# Fitting a minibinder to a transcriptional repressor from Nitrospirota

This site on a Nitrospirota transcriptional repressor posed a problem of mixed chemistry. One part was a helix displaying tyrosines and threonines, which offer both nonpolar surface and hydroxyl groups. Another was an arginine-rich tail, charged but with long aliphatic stems. A 71-residue minibinder had to accommodate both.

Target sequence: MDLSLSDIQDKFRERGLKRTPQRAAIYQALSQSTAHPTAEELYAIVSPHYPMLSLNTVYYTLTTLQKAGLIQEVNVGHNRARFDANLSPHHHLICLGCQSIVDVMDDRLNHLTPPSGLPKGFSITDHQVAFRGYCGHCRQSGSTTFHSGVSPITQGGRHGQKSQRDKKSRQPQGRIRR

Starting binder: QEEEVHVEMPYGEGQEDLARLISEEFGEEVVSAEFLSSELLSDDVVLFTFRTTLKSGKIIIVKAKVDFSNQ

Here is the predicted structure of the unmutated complex.
Amino acid sequence: MDLSLSDIQDKFRERGLKRTPQRAAIYQALSQSTAHPTAEELYAIVSPHYPMLSLNTVYYTLTTLQKAGLIQEVNVGHNRARFDANLSPHHHLICLGCQSIVDVMDDRLNHLTPPSGLPKGFSITDHQVAFRGYCGHCRQSGSTTFHSGVSPITQGGRHGQKSQRDKKSRQPQGRIRR
Amino acid sequence: QEEEVHVEMPYGEGQEDLARLISEEFGEEVVSAEFLSSELLSDDVVLFTFRTTLKSGKIIIVKAKVDFSNQ
């Protein structure tokens, strides 16, 4: 999905969102991806172009965009959240080996007959279809074991230390409570 | 049942500071954190939930309230 910068700015304006360059870059990277990236993957794509970008800012941006209805979270088991800027009706193939997600654009899946015998008073409003299995790469490599990915905590060495004469208001004052 | 801790961060660029606060509190290095969820508490304040792994293998749930108003 290729959106112009103008299209992105219009979408942000329509929803009352701050229109910062790094927020737009995160949304654009997500909208151009078919891989349903994690926040960490988006950070890796965008941070080379925005040295002051932190991973927490990426999470904040994604949370804001999701609340505004511009993106959605795609849940694959109980692993890291993955994101999708394609809000058109579509469905997914999910590889249990590598956690990759592939879009399924099949109109027959959009028009499934609802199940019969619903609980009393239940009303169906929508559906999504996900097929779980193993991609060709995982089948060829024998990686048919479910994996739960965990990323290293900090990547912000150079970016997190930042411009030298810097941030007078950034003195850390975080507080922890058990 | 996993131990849950609460952290307040007055700024959004505090990822290393979050790991440091956790490591100081528990007396061991944070090895990884898995983003589980987020909730906007306001336009500029987010409540994050991380599943954090310490060097010993101990798992804690970190609820971090982070203020992005300075961005």
């Amino acid at each position: 999905m290729d959106l112009s910068l103008s299209d992105i700015q219009d979408k942000f304006r329509e929803r009352g969102l701050k229109r910062t360059p790094q927020r737009a870059a995160i949304y654009q990277a997500l909208s151009q991806s078919t891989a349903h990236p994690t926040a960490e993957e988006l950070y890796a794509i965008v941070s080379p172009h925005y040295p002051m970008l932190s991973l927490n800012t990426v999470y904040y941006t994604l949370t804001t965009l999701q609340k505004a209805g511009l993106i959605q979270e795609v849940n694959v088991g109980h692993n890291r959240a993955r994101f999708d800027a394609n809000l058109s009706p579509h469905h997914h193939l999910i590889c249990l080996g590598c956690q990759s997600i592939v879009d399924v654009m099949d109109d027959r899946l959009n028009h499934l007959t609802p199940p019969s015998g619903l609980p009393k008073g239940f009303s169906i409003t929508d559906h999504q279809v996900a097929f779980r299995g193993y991609c060709g790469h995982c089948r060829q490599s024998g990686s048919t074991t479910f994996h739960s990915g965990v990323s290293p905590i900090t990547q912000g060495g150079r970016h997190g230390q930042k411009s030298q004469r810097d941030k007078k208001s950034r003195q850390p004052q975080g507080r922890i409570r058990r | 049942q996993e131990e849950e801790v609460h952290v307040e961060m007055p700024y959004g660029e505090g990822q290393e500071d979050l790991a440091r606060l956790i490591s100081e509190e528990f007396g061991e290095e944070v090895v990884s954190a898995e983003f589980l969820s987020s909730e906007l508490l306001s336009d500029d304040v987010v409540l994050f939930t991380f599943r954090t792994t310490l060097k010993s293998g101990k798992i804690i749930i970190v609820k971090a309230k982070v203020d992005f108003s300075n961005q």

In the starting model, binder F35, L40, V46, F48, F50 and F68 covered the helix around target Y59 and Y60. The binder's first strand paired with target R175 and R177, while binder E3, E8 and E25 formed salt bridges to the tail.

Every structure and binding verdict here came from computation, with nothing measured. Each mutant was built on, and compared with, the best design so far, called the template.

## E8->Y, L40->E and Q71->L

E8->Y, L40->E and Q71->L were together predicted to impair binding severely. No reliable complex emerged, leaving only the old contacts to reason from. E8 had formed a salt bridge with target R175, and Q71 a hydrogen bond with target T57, neither of which the new side chains could reproduce. L40 had rested against target Y60, T63 and K67, where a carboxylate might be costly to bury. Any of these could have been responsible.

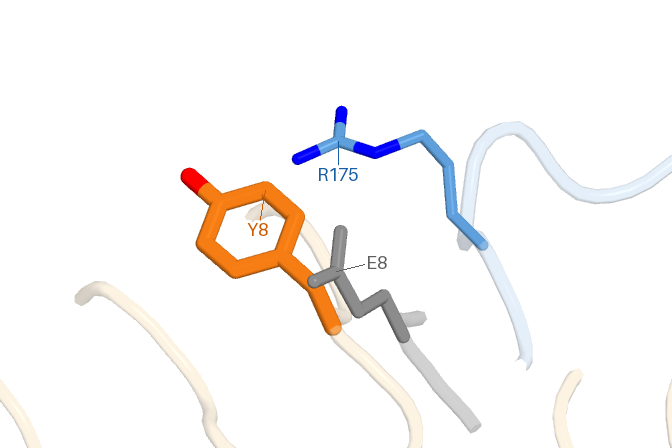
E8->Y beside target R175, with the old side chain gray, the new one orange and target residues blue. Each close-up shows one of several predicted models, with close polar atoms joined by dashes; the text follows the consensus of the predictions, so the two can differ.

## L40->V and F68->I

Pairing L40->V with F68->I was also predicted to impair binding greatly, and the binder could not be placed with confidence. Both old side chains had touched target Y60, with F68 also covering target N56 and T57. The replacements were still hydrophobic, but smaller and β-branched, suggesting that reach or shape mattered at one position or both.

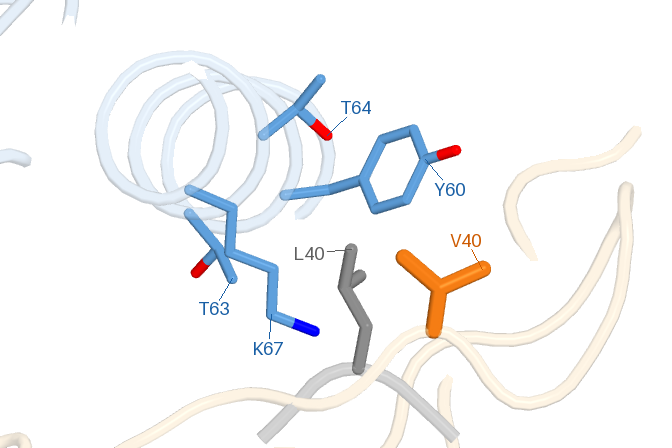
L40->V with target Y60, T63, T64 and K67.

## F35->Y and L36->M

F35->Y with L36->M was predicted to improve binding, and this mutant became the template. The tyrosine stayed against target Y59, although it lost the phenylalanine's contact with target A81. Neither leucine nor methionine at 36 engaged the target consistently. A hydroxyl might suit this partly polar surface, but these contacts did not explain the gain.

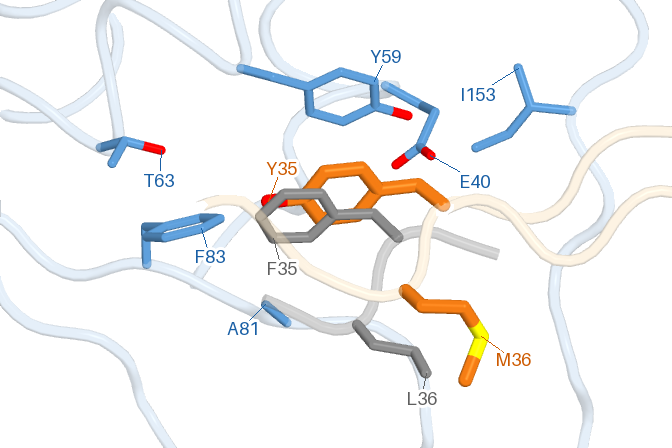
F35->Y and L36->M with target E40, Y59, T63, A81, F83 and I153.

## E16->G, S38->L and F48->H

For E16->G, S38->L and F48->H, the prediction was badly impaired binding, with no trustworthy docking. E16 had touched target G157, S38 had hydrogen-bonded to target T63, and F48 had lain against target N56 and Y59. Glycine could have loosened the binder's helix, leucine could have crowded the threonine, or histidine could have been too polar for the aromatic patch.

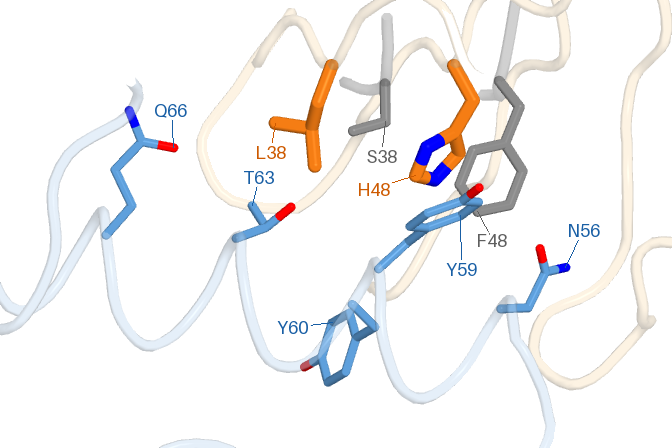
S38->L and F48->H with target N56, Y59, Y60, T63 and Q66.

## Q15->P, A33->V and S38->G

The combination of Q15->P, A33->V and S38->G was predicted to improve binding and was carried forward. Position 15 traded a hydrogen bond to target N56 for contact with target L55 and Y59, a plausible setting for proline's nonpolar ring. V33 lost the alanine's backbone pairing with target I153 and only grazed target R80 and P152. G38 gave up the hydrogen bond to target T63, so that bond appeared dispensable.

The binder also shifted, bringing its E13 into a salt bridge with target R175 and its E34 against target R80. The gain could not be assigned to one mutation.

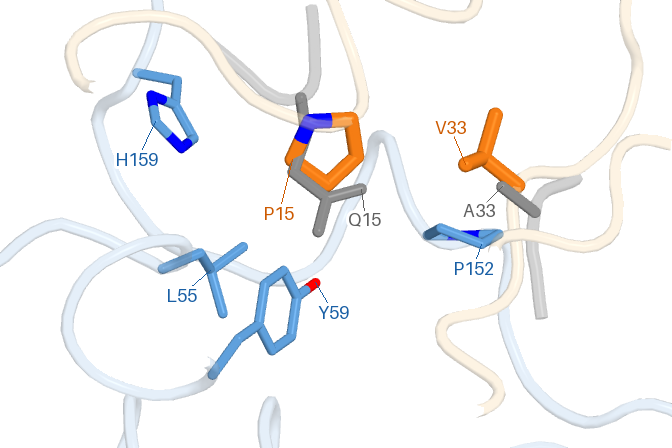
Q15->P and A33->V with target L55, Y59, P152 and H159, the old binder laid onto the new pose.

## Y11->P, S32->E and E34->A

Y11->P, S32->E and E34->A were jointly predicted to improve binding, giving a new template. Y11 had only brushed target S54 and N56, whereas the P11 backbone hydrogen-bonded to S54. Nearby, binder P10 and E13 gained backbone hydrogen bonds to target N56, perhaps because proline restrained the loop.

E32 exchanged the serine's contact with target P152 for glancing ones with target R80, S148 and I153. A34 still lay against target R80, so that contact needed no acid.

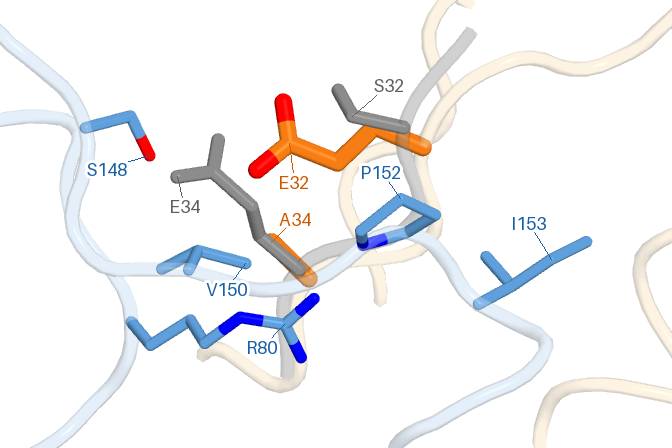
S32->E and E34->A with target R80, S148, V150, P152 and I153.

## M36->W and F68->Q

M36->W plus F68->Q was predicted to impair binding and was dropped. Tryptophan settled against target H78, N79 and R80, more contact than methionine had made. Glutamine, however, only skimmed target Y60, where phenylalanine had covered target N56, T57 and Y60. The backbone bonds from binder residues 10, 11 and 13 also disappeared. Losing the ring at 68 seemed the likelier cause, though it was not tested alone.

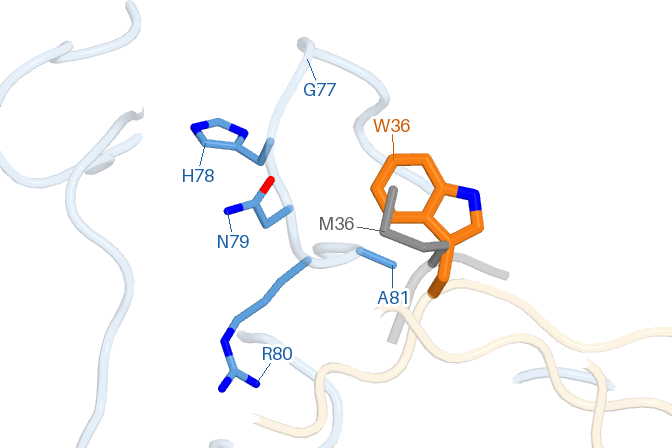
M36->W with target G77, H78, N79, R80 and A81.

## L21->E and V33->N

With L21->E and V33->N, predicted binding was essentially unchanged, and the template stood. E21 kept the leucine's contact with target I176 and added a salt bridge to target R175. N33 retained the valine's backbone hydrogen bond to target R80. The binder loop again lost its bonds to target S54 and N56, so either gains offset losses or neither counted for much.

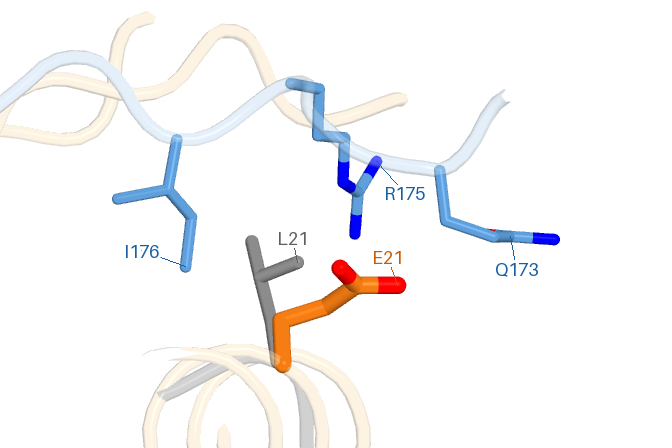
L21->E with target Q173, R175 and I176, the old binder laid onto the new pose.

## E4->R, E8->F and E39->D

E4->R, E8->F and E39->D made little difference to predicted binding and were not kept. Position 4 remained at the fringe of target R177 and R178 despite the charge reversal, and position 39 at the fringe of target T63. E8 by now only brushed target G174, so F8, which gained a backbone hydrogen bond to target R175, had no salt bridge to lose.

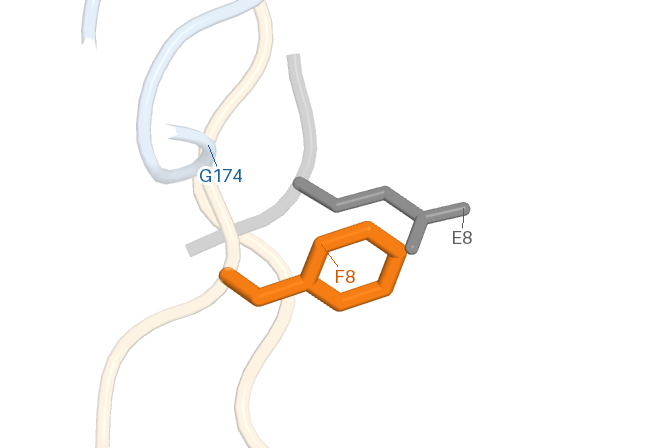
E8->F beside target G174.

## G12->S, I22->V and E32->N

The mutant carrying G12->S, I22->V and E32->N was predicted to bind about as well as the template, which was retained. S12 lost the glycine's faint contact with target S54, V22 sat more firmly against target I176, and N32 found target V150. The loop bonds to target S54 and N56 vanished, again without a net penalty.

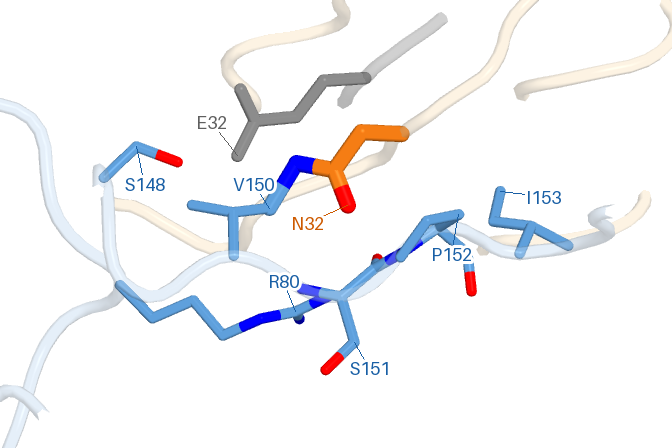
E32->N with target R80, S148, V150, S151, P152 and I153.

## P11->Y, G12->E and E32->S

P11->Y, G12->E and E32->S left predicted binding level and were set aside. Y11 lost the backbone bond to target S54, E12 made one to target K167, and S32 touched target V150, S151 and I153 only lightly. This mutant reversed two of the three mutations in the last accepted set. That hinted at a role for E34->A, although E12 might have compensated for the reversions.

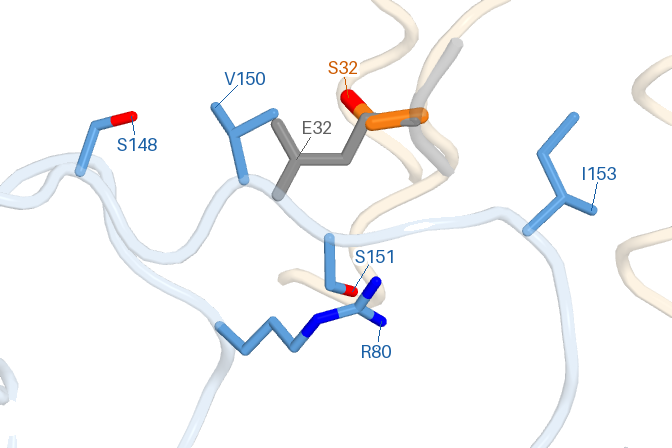
E32->S with target R80, S148, V150, S151 and I153.

## D43->R, D44->V and F48->I

No appreciable change in binding was predicted for D43->R, D44->V and F48->I, so the template stayed. R43 preserved a hydrogen bond to target Y60, understandably, since it came from the backbone. V44 lost the aspartate's bond to that tyrosine. I48 held on to target Y59 but no longer reached target N56 or Y60, while binder V66 gained contact with N56. An aliphatic side chain could apparently serve at 48 in this setting.

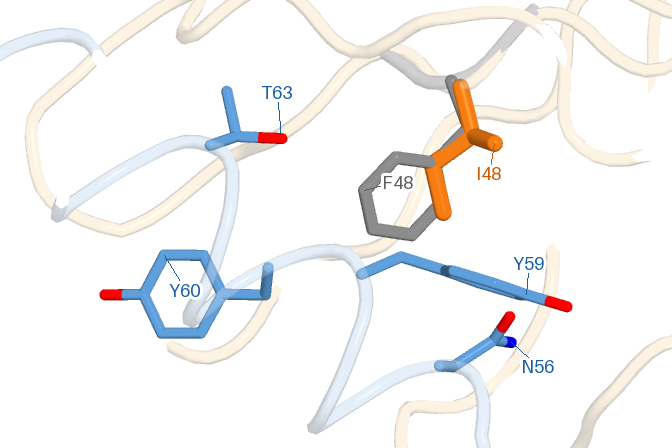
F48->I with target N56, Y59, Y60 and T63.

## E32->D, M36->P and V46->N

E32->D, M36->P and V46->N were predicted to impair binding drastically, yielding no dependable complex. Position 32 had tolerated other residues, which made the remaining mutations more suspect. M36 had only skirted target E73, H78, N79 and A81, but proline lacks an amide hydrogen and could have disrupted the binder's strand. N46 put a polar group where valine had met target Y60 and T63.

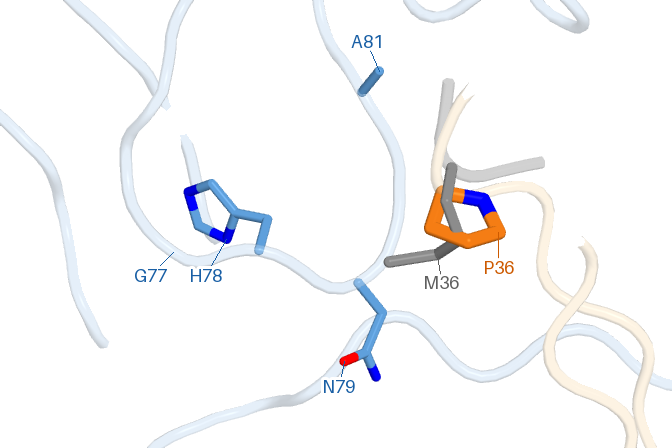
M36->P with target G77, H78, N79 and A81.

## D17->N, R20->A and Y35->R

A large impairment of binding was predicted for D17->N, R20->A and Y35->R. Positions 17 and 20 had no lasting target contact before or after. R35 kept the tyrosine's contact with target Y59, its hydrogen bond to target T63 and its backbone pairing with target A81. It no longer packed against A81, and binder P15 left target Y59.

So large a drop was hard to explain from these contacts. A flexible cation may have been a poor substitute for a ring on this basic target, though the other mutations could have altered the binder's helix.

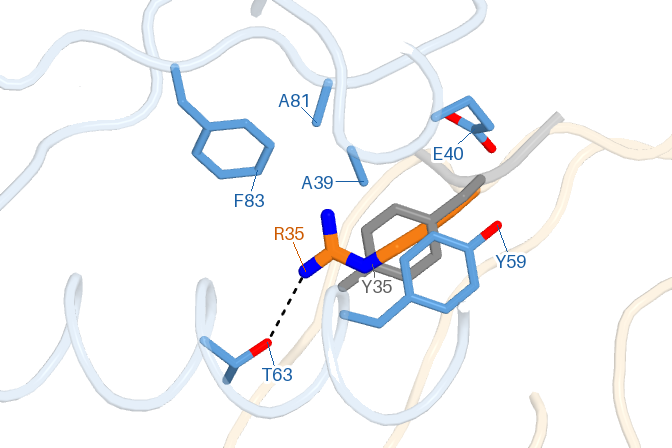
Y35->R with target A39, E40, Y59, T63, A81 and F83, the old binder laid onto the new pose.

## E8->D, P11->Y and G12->D

After E8->D, P11->Y and G12->D, predicted binding scarcely moved, and none was adopted. D8 lightly touched target Q173, G174 and R175, and D12 made no persistent contact. Position 11 swapped its backbone bond from target S54 to N56, further evidence that proline was not essential there.

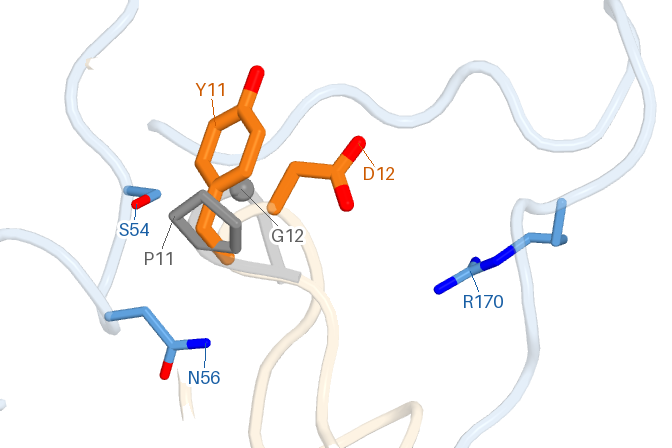
P11->Y and G12->D with target S54, N56 and R170.

## The final design

The best design carried Y11->P, Q15->P, S32->E, A33->V, E34->A, F35->Y, L36->M and S38->G. It was predicted to bind far better than the starting binder, through a confidently modelled interface.

Final binder: QEEEVHVEMPPGEGPEDLARLISEEFGEEVVEVAYMSGELLSDDVVLFTFRTTLKSGKIIIVKAKVDFSNQ

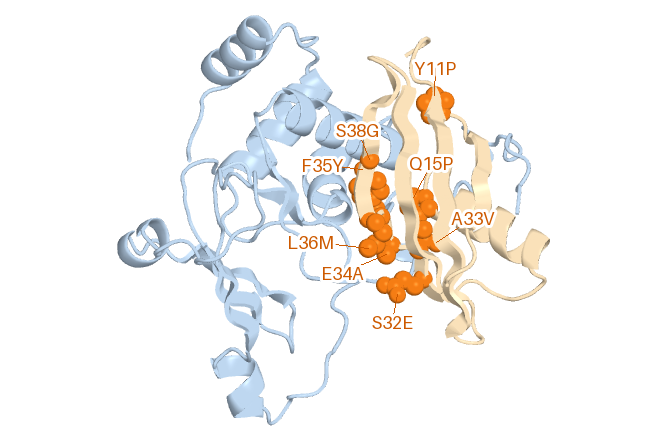
The whole final complex, with the target pale blue, the binder pale orange and side chains that differ from the start as orange spheres.

## What this target wants

The predictions favored a hydrophobic, largely aromatic cover for the target helix. Binder P15, Y35, F48 and F50 gathered around target Y59, while binder L40, V46, F48 and F68 met target Y60. The favored choices were an aromatic ring at 35 and 68, leucine at 40, and nonpolar side chains at 15, 46 and 48. Small residues at 34 and 38 accompanied predicted gains.

At the target's tail, the model kept binder H6 paired through its backbone with target R177, binder V5, V7 and L21 against target I176, and acidic binder E3 and E25 bridged to target R178. Binder positions 4, 8, 11, 12, 32, 39, 43 and 44 appeared permissive, and extra salt bridges did not reliably help.

The predictions argued against polar or charged replacements at binder 35, 40, 46, 48 and 68, shrinking 40 and 68 together, and proline at 36. Because mutations always came in groups, each of these cautions remained an inference.